The binder covers a mostly helical surface of alkylmercury lyase from Micrococcaceae, where small residues and prolines lie among charged side chains. The target sequence may represent a single domain of the enzyme, and the binder is an antibody Fv.

Target: MDFELRTIPGCPNSGPALKLFREALAAEGKDAEPLAVREVTSETEAKELRFHGSPSFIAEGRDLFPAESAPALSCRLYRTGNGLAGLPSPESLRGALHGLDSHE

Starting binder: VH: QVQLKQSGPGLVQPSQSLSITCTVSGFSLSDYHVHWVRQSPGKGLEWLGVIYVSGNANYNTPFTSRLSINKDNSKSQVFFKMNSLQSNDTAIYYCAREDGDGPDGIQYWGQGTLVTVSA VL: DILLTQSPVILSVSPGERVSFSCRASQSIYNLLHWYQQRTNGSPRLLIKYISQLQSGIPSRFSGSGSGTDFTLSINSVESEDIADYYCQQDVLTPETFGAGTKLELK

Modelled complex:
């Protein structure tokens, strides 16, 4: 299974998101070695990827947190138990990854 | 108030095993990962591994063959076991927790367990 | 593994002086650089996380700066209680790694 973190250049959440993704994969017993980081640098690329902002957590080409917003080359917000944040909670990311195991 | 308390100091003969119990309070092991770090004159501060909320663990590469980290959530205990100790394993061993449940600096440290491996 | 190189090994200063501690990473670590203080016989104490975020209870004379691979911890007016070893740490990649430390001592 292919995992990808999509970011924009200079995003302060790139590092924390990468660590969050790697730790969630490890905690769920998944191999983090395939995890790639992709910097999205143009509006054209953002549209092609349906990129909803930085950071986005991708499994098999699909956003683990589907969004209704238009693709955008900008920062992204996630709803958490503590309000809006630049990253999903560790629990919600682990839950999204766990849900992949139920695809058959 | 978050606390991590470690079992006491140990003298270990070469080739024998080290066991340390880290008892935590003020938080649940189902909500936070626990890290292990040692400090020695030769290598300084060295990350050894982590046990995740799931019960899975990850180890620093040199230790994968001889280090085992386990936990019992109901007892609030993390168990560190390292086999085949040699003199260069003499160090202070810490269990520790990050500030938050996501990526963060390591805010809470145990008191440390001095382990001496006789020459 | 990501190597963190701290310099100098020892800083000898008088009370009230400004000091800076250098930490250089062998590759980009984004902003996942944390600073620790360790007094004699104590456990490490987190001072600053994410380059510049000062932890609760840490005096405002401590500050952090840097980006990418070059990072600095500063004390703008050293007090005697600041005599300790100081370590940087990265946690962007496993294994997490620490610098070798800089010892701060009083003249």
């Amino acid at each position: 299974m292919d995992f990808e973190l999509r970011t924009i250049p200079g995003c302060p959440n790139s590092g924390p998101a990468l660590k969050l993704f790697r730790e969630a994969l490890a905690a769920e017993g998944k191999d983090a070695e395939p995890l790639a980081v992709r910097e999205v640098t143009s509006e054209t690329e953002a549209k092609e990827l349906r990129f909803h902002g930085s950071p986005s957590f991708i499994a098999e080409g699909r956003d683990l947190f589907p969004a209704e917003s238009a693709p955008a080359l900008s920062c992204r917000l996630y709803r958490t138990g503590n309000g809006l944040a630049g990253l999903p909670s560790p629990e919600s990311l682990r839950g999204a990854l766990h849900g992949l195991d139920s695809h058959e | 108030q978050v606390q991590l308390k470690q079992s006491g100091p140990g003298l270990v003969q070469p080739s024998q095993s080290l066991s340390i119990t880290c008892t935590v309070s003020g938080f649940s092991l189902s909500d936070y990962h626990v890290h292990w770090v040692r400090q020695s004159p030769g290598k300084g501060l060295e990350w050894l591994g982590v046990i995740y909320v799931s019960g899975n663990a990850n180890y620093n590469t040199p230790f994968t063959s001889r280090l085992s980290i386990n936990k019992d959530n109901s007892k609030s205990q993390v168990f560190f076991k390292m086999n085949s100790l040699q003199s260069n394993d003499t160090a202070i061993y810490y269990c520790a927790r990050e500030d938050g449940d996501g990526p963060d600096g390591i805010q809470y440290w145990g008191q440390g367990t001095l382990v001496t491996v006789s020459a | 593994d990501i190597l963190l190189t701290q310099s100098p090994v020892i800083l000898s200063v008088s009370p009230g002086e400004r000091v800076s501690f250098s930490c250089r990473a062998s590759q980009s670590i984004y902003n996942l650089l944390h600073w620790y203080q360790q007094r004699t016989n104590g456990s490490p104490r987190l001072l600053i996380k994410y380059i510049s975020q000062l932890q609760s209870g840490i005096p405002s004379r401590f500050s952090g700066s840097g980006s990418g691979t070059d990072f600095t911890l500063s004390i703008n007016s050293v007090e005697s209680e600041d005599i300790a070893d100081y370590y940087c740490q990265q946690d962007v990649l496993t294994p997490e790694t620490f610098g070798a430390g800089t010892k701060l001592e009083l003249k």

H: and L: mark heavy- and light-chain residues, numbered sequentially along each chain, while target residues have no prefix. The surface centers on the helical stretch from S14 to E28, with P12, P90 and R94 nearby. Nothing here is assayed: all structures and effects on binding are model predictions. Each design is compared with the parent sequence, meaning the best one so far.

## Design 1

Is any binding penalty predicted from L:Y30→Q/L:D91→Q?

Result: Yes, a large one. In the parent sequence, L:Y30 rests against S14 and G15, and L:D91 forms a salt bridge with K19. Glutamine supplies neither a ring nor a negative charge, which may be why the variant cannot be placed reliably on the target.

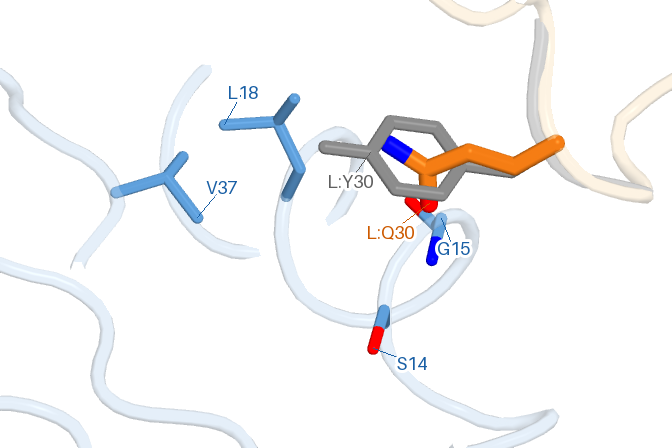
L:Y30→Q overlaid on the parent pose near S14, G15 and L18, with the old side chain gray, the new one orange and target residues blue. Here and below, any dashes link polar atoms that lie close in one sampled model; the description keeps to bonds found in a majority of the models.

## Design 2

Is L:N31→V/L:Y50→P expected to hurt or help binding?

Result: It hurts badly. L:N31 hydrogen-bonds to the P12 backbone, whereas valine has no polar group and only grazes that residue. Proline at L:50 gives up the tyrosine's contact with P16. L:V92 gains contact with L18, but H:P103 loses L20.

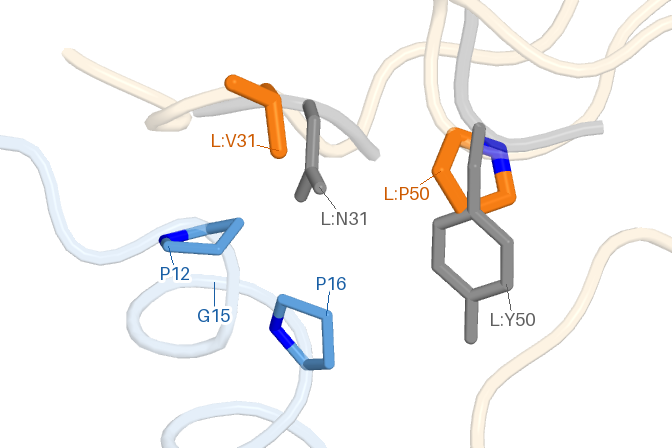
L:N31→V/L:Y50→P beside P12, G15 and P16.

## Design 3

Briefly, what is the prediction for H:S54→T/H:G100→D and binding?

Result: It improves, and this becomes the parent sequence. Threonine keeps a hydroxyl and, like serine, sits against A27 and hydrogen-bonds to its backbone. Position H:100 has no lasting target contact before or after. The contacts do not explain the gain, especially as H:E98 loses its salt bridge to K19 and H:P103 leaves L20.

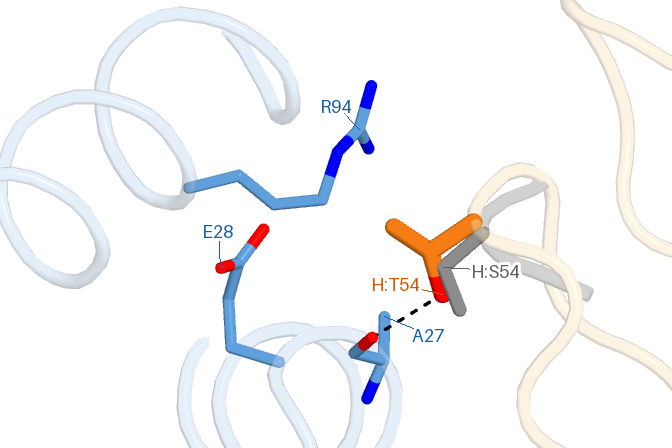
H:S54→T beside A27, E28 and R94.

## Design 4

If we introduce H:T54→I/L:L93→M, should we expect better binding?

Result: No, expect a steep decline. Isoleucine lies against A27 and R94 but lacks the hydroxyl that bonds to the A27 backbone. H:N56 and H:Y52 also lose their hold on A27, although H:H33 gains a hydrogen bond to E23. Since L:M93 meets R22 just as leucine does, the disruption around A27 is the likelier cause.

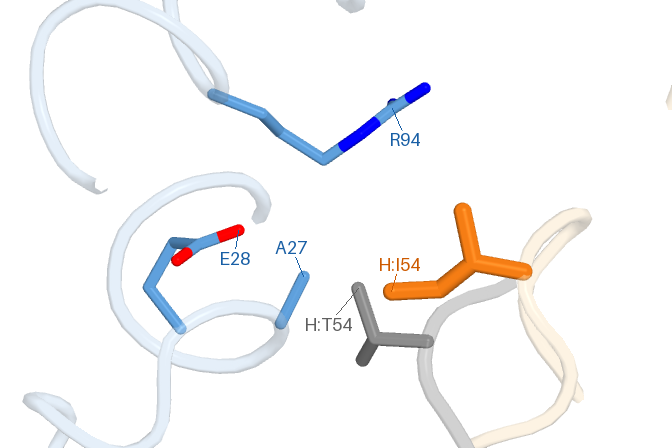
H:T54→I beside A27, E28 and R94.

## Design 5

True or false: with H:Y52→S/H:T54→V/H:N56→D, is predicted binding weaker than for the parent sequence?

Result: True, and by a wide margin. No dependable binding pose emerges. In the parent sequence, H:Y52 covers E23, A26 and A27, while H:T54 and H:N56 hydrogen-bond to the A27 backbone. Serine is too small to match the ring, and neither valine nor aspartate offers a side-chain hydrogen-bond donor, so all three may contribute.

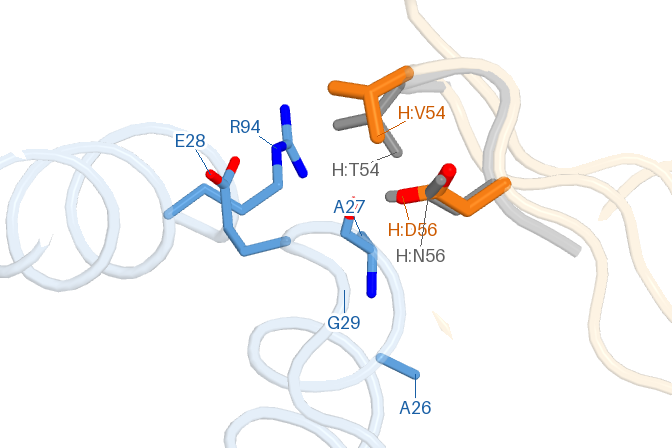
H:T54→V/H:N56→D overlaid on the parent pose near A26, A27, E28 and G29.

## Design 6

Does L:N31→F/L:D91→P carry a predicted binding penalty?

Result: Yes, a severe one, and the binder's placement becomes uncertain. Phenylalanine cannot reproduce the L:N31 hydrogen bond to P12. Proline removes the charge that pairs L:D91 with K19 and may also distort the loop.

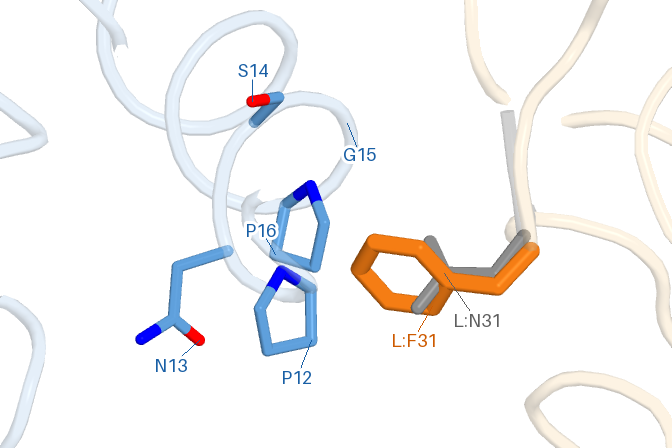
L:N31→F overlaid on the parent pose near P12, N13 and S14.

## Design 7

Does H:G102→E/L:T94→L hurt or help modelled binding?

Result: It helps, and both replacements are carried forward. L:T94 only brushes R22, whereas leucine packs against it, plausibly using the arginine's long nonpolar stem. H:E98 regains its salt bridge to K19, and the H:D104 backbone hydrogen-bonds to that lysine. These gains may outweigh two new like-charge approaches: H:E102 lies near E23, where glycine has no stable contact, and H:D31 nears the target's E91.

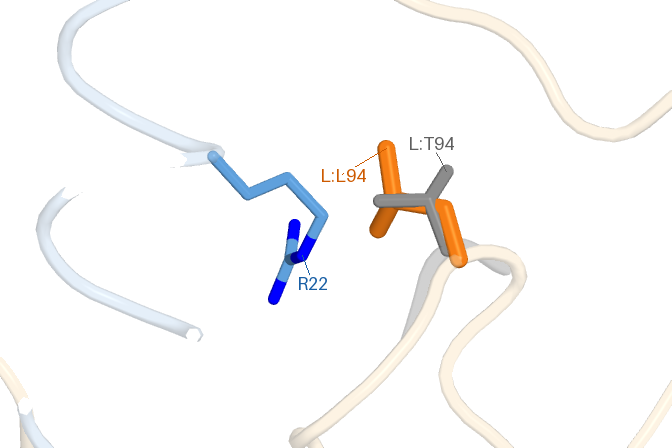
L:T94→L beside R22.

## Design 8

In brief, how is L:Y30→L/L:Y50→F expected to affect binding?

Result: It impairs it. L:Y30 spans S14, G15 and L18 in the parent sequence, but leucine reaches only G15. L:F50 preserves the ring contact with P16, making the reduced coverage at L:30 the more apparent cause. The heavy chain also rearranges: H:P103 trades packing on P16 and K19 for a backbone hydrogen bond to K19, and H:D104 trades its own for a salt bridge.

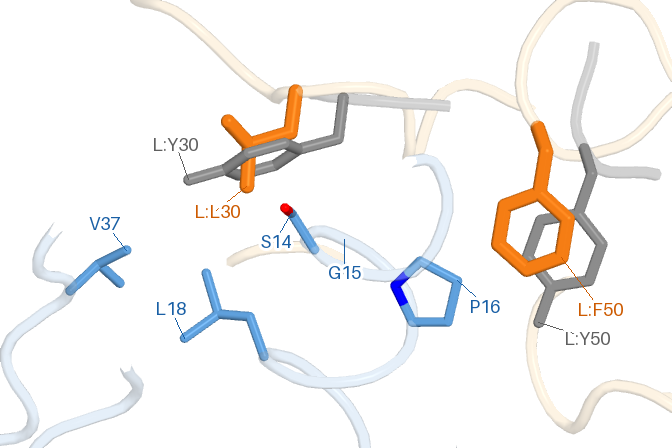
L:Y30→L/L:Y50→F beside S14, G15, P16 and L18.

## Design 9

With H:I106→M/L:L32→N, should we expect the binder to improve?

Result: No, expect no meaningful change, so the parent sequence stays. L:L32 touches G15, P16 and K19. Asparagine touches only G15 but hydrogen-bonds to its backbone, perhaps compensating for the lost packing. Neither residue at H:106 engages the target consistently.

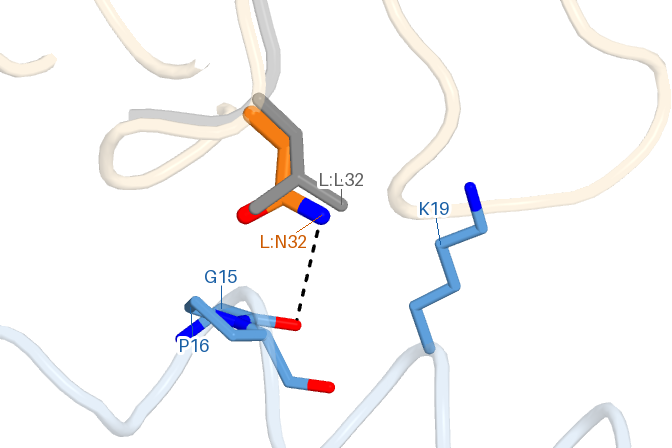
L:L32→N beside G15, P16 and K19.

## Design 10

True or false: does H:P103→Q/L:L93→I leave predicted binding weaker than the parent sequence's?

Result: False; it is about the same, and neither replacement is kept. H:P103 nestles against P16, K19 and L20, whereas H:Q103 makes a backbone hydrogen bond to K19. H:D104 switches from a backbone bond to packing and a salt bridge with K19, so polar contacts may make up for the proline. L:93 only skims R22 either way.

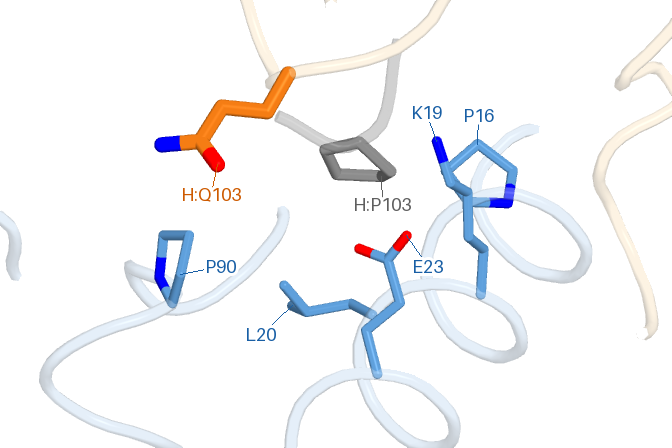
H:P103→Q beside P16, K19 and L20.

## Design 11

Is there a predicted cost to binding from H:N58→T/H:D104→S/L:L32→N?

Result: None; it is a bonus, and this becomes the parent sequence. H:T58 gives up the asparagine's hydrogen bond to the target's D31 and only lightly meets A26 and D31. H:S104 keeps the backbone bond to K19, which needs no acidic side chain. L:N32 retains G15 but loses P16 and K19. New packing of H:P103 on L87 and L:V92 on G15 may account for the gain, though no single replacement can be credited.

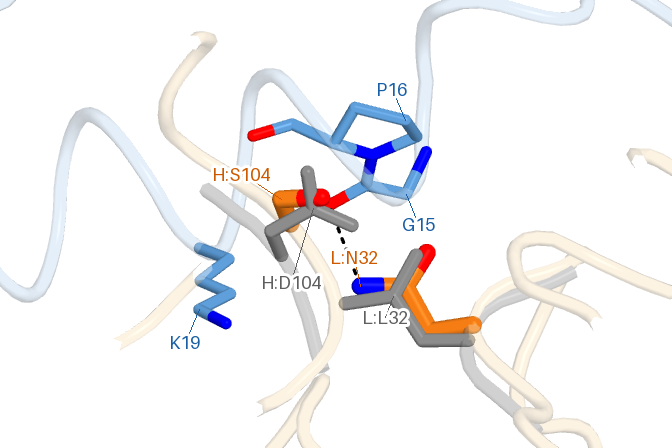
H:D104→S/L:L32→N beside G15, P16 and K19.

## Design 12

Would H:Y52→P/L:Y30→G/L:Y50→L be expected to hurt or help binding?

Result: It hurts greatly, leaving no trustworthy pose. The replacements remove the rings covering E23, A26 and A27 (H:Y52), S14 and G15 (L:Y30), and P16 (L:Y50). Small target residues leave the backbone accessible to broad, flat side chains, and these substitutes probably cannot cover it as well.

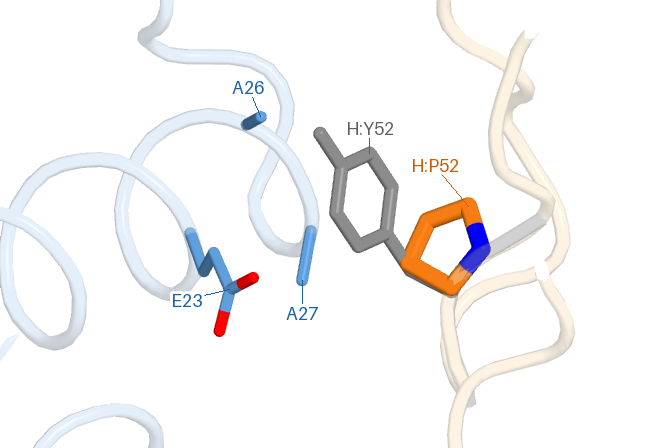
H:Y52→P overlaid on the parent pose near E23, A26 and A27.

## Design 13

Briefly, what does H:Y52→G/H:T54→S do to computed binding?

Result: It impairs it sharply. Glycine loses the tyrosine's contacts with E23, A26 and A27, the binder shifts, and L:V92 leaves G15. H:S54 no longer packs on A27 but still hydrogen-bonds to its backbone. Because the starting binder accommodates serine here, the missing ring is the stronger suspect.

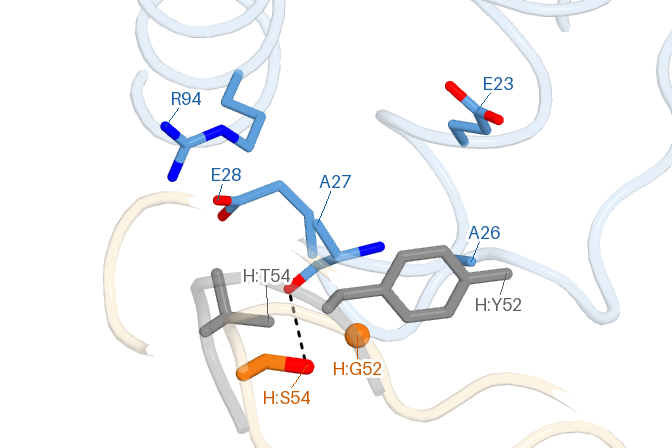
H:Y52→G/H:T54→S beside E23, A26 and A27.

## Design 14

If we introduce H:Y52→T/L:D91→S, should we expect tighter binding?

Result: No, expect a large decline, with no well-defined pose. Threonine is probably too short to span E23, A26 and A27 as tyrosine does. L:D91 provides packing and a salt bridge at K19, plus a backbone hydrogen bond to R22, and neutral serine cannot supply the charge.

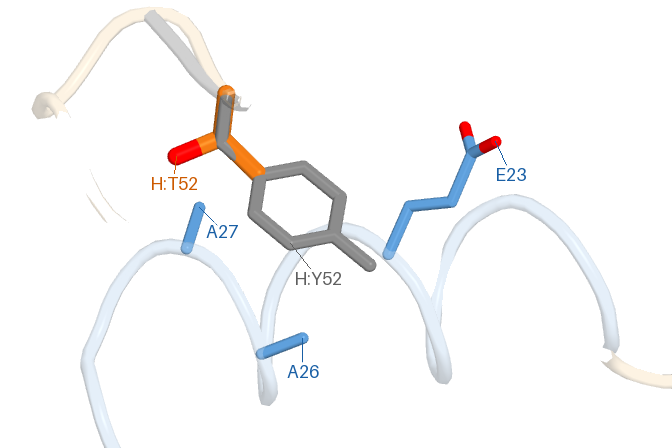
H:Y52→T overlaid on the parent pose near E23, A26 and A27.

## Design 15

True or false: with H:E102→Y/H:P103→L/L:D91→N, does predicted binding fall below that of the parent sequence?

Result: True, far below. The binder moves, and H:S104 loses its backbone bond to K19. H:102 goes from grazing P90 to grazing D2 and E4, and H:L103 meets E4 and R38 instead of P16, K19, L20 and L87. L:N91 leaves K19 and R22 for a backbone hydrogen bond to R38. Asparagine resembles aspartate in shape, so losing the charge may help unseat the binder, although the heavy-chain replacements could too.

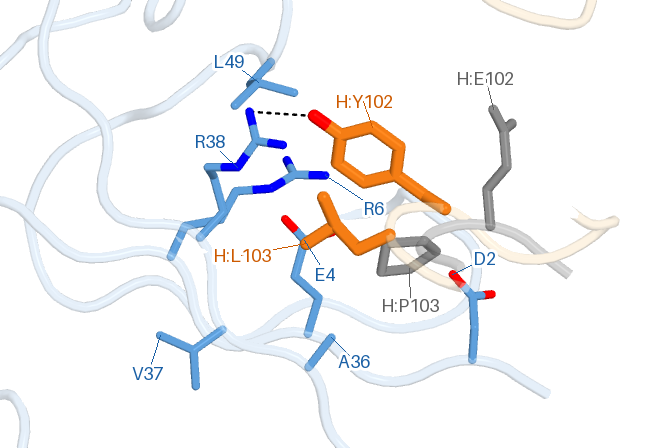
H:E102→Y/H:P103→L near D2, E4 and R38, with the parent binder overlaid on the new pose.

## What this target wants

Design 11 is the best overall, with a confidently modelled interface and predicted binding far better than at the start. It carries H:S54→T/H:N58→T/H:G100→D/H:G102→E/H:D104→S/L:L32→N/L:T94→L.

Final binder: VH: QVQLKQSGPGLVQPSQSLSITCTVSGFSLSDYHVHWVRQSPGKGLEWLGVIYVTGNATYNTPFTSRLSINKDNSKSQVFFKMNSLQSNDTAIYYCAREDDDEPSGIQYWGQGTLVTVSA VL: DILLTQSPVILSVSPGERVSFSCRASQSIYNNLHWYQQRTNGSPRLLIKYISQLQSGIPSRFSGSGSGTDFTLSINSVESEDIADYYCQQDVLLPETFGAGTKLELK

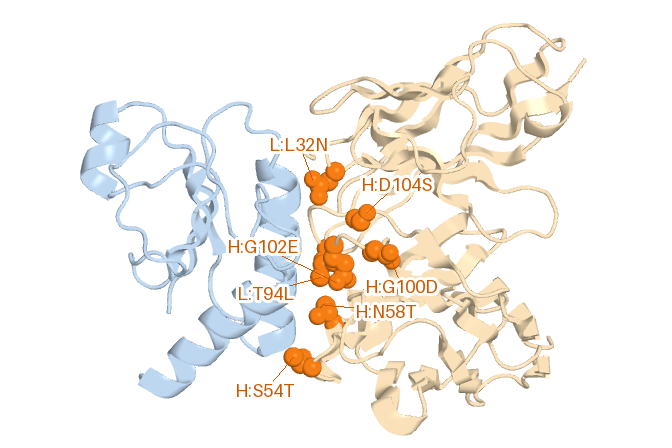
The whole final complex, with the target pale blue, the binder pale orange and side chains that differ from the start as orange spheres.

The predictions favor aromatic rings over the target's small residues and exposed proline: H:Y52 on A26 and A27, L:Y30 on S14 and G15, and L:Y50 on P16. They favor an acid at L:91 facing K19, which H:E98 also engages. Compact hydrogen-bond donors suit the exposed backbone, with H:T54 and H:N56 at A27 and L:N31 at P12. Leucine at L:94 appears to suit R22. There seems to be more freedom at L:32, H:103 and H:104, where different side chains occur without a predicted loss.

Replacements are always tested in combination, so each assignment remains an inference. On that basis, the predictions argue against shrinking H:Y52 or L:Y30, neutralizing L:D91, or putting nonpolar side chains at H:54 or L:31.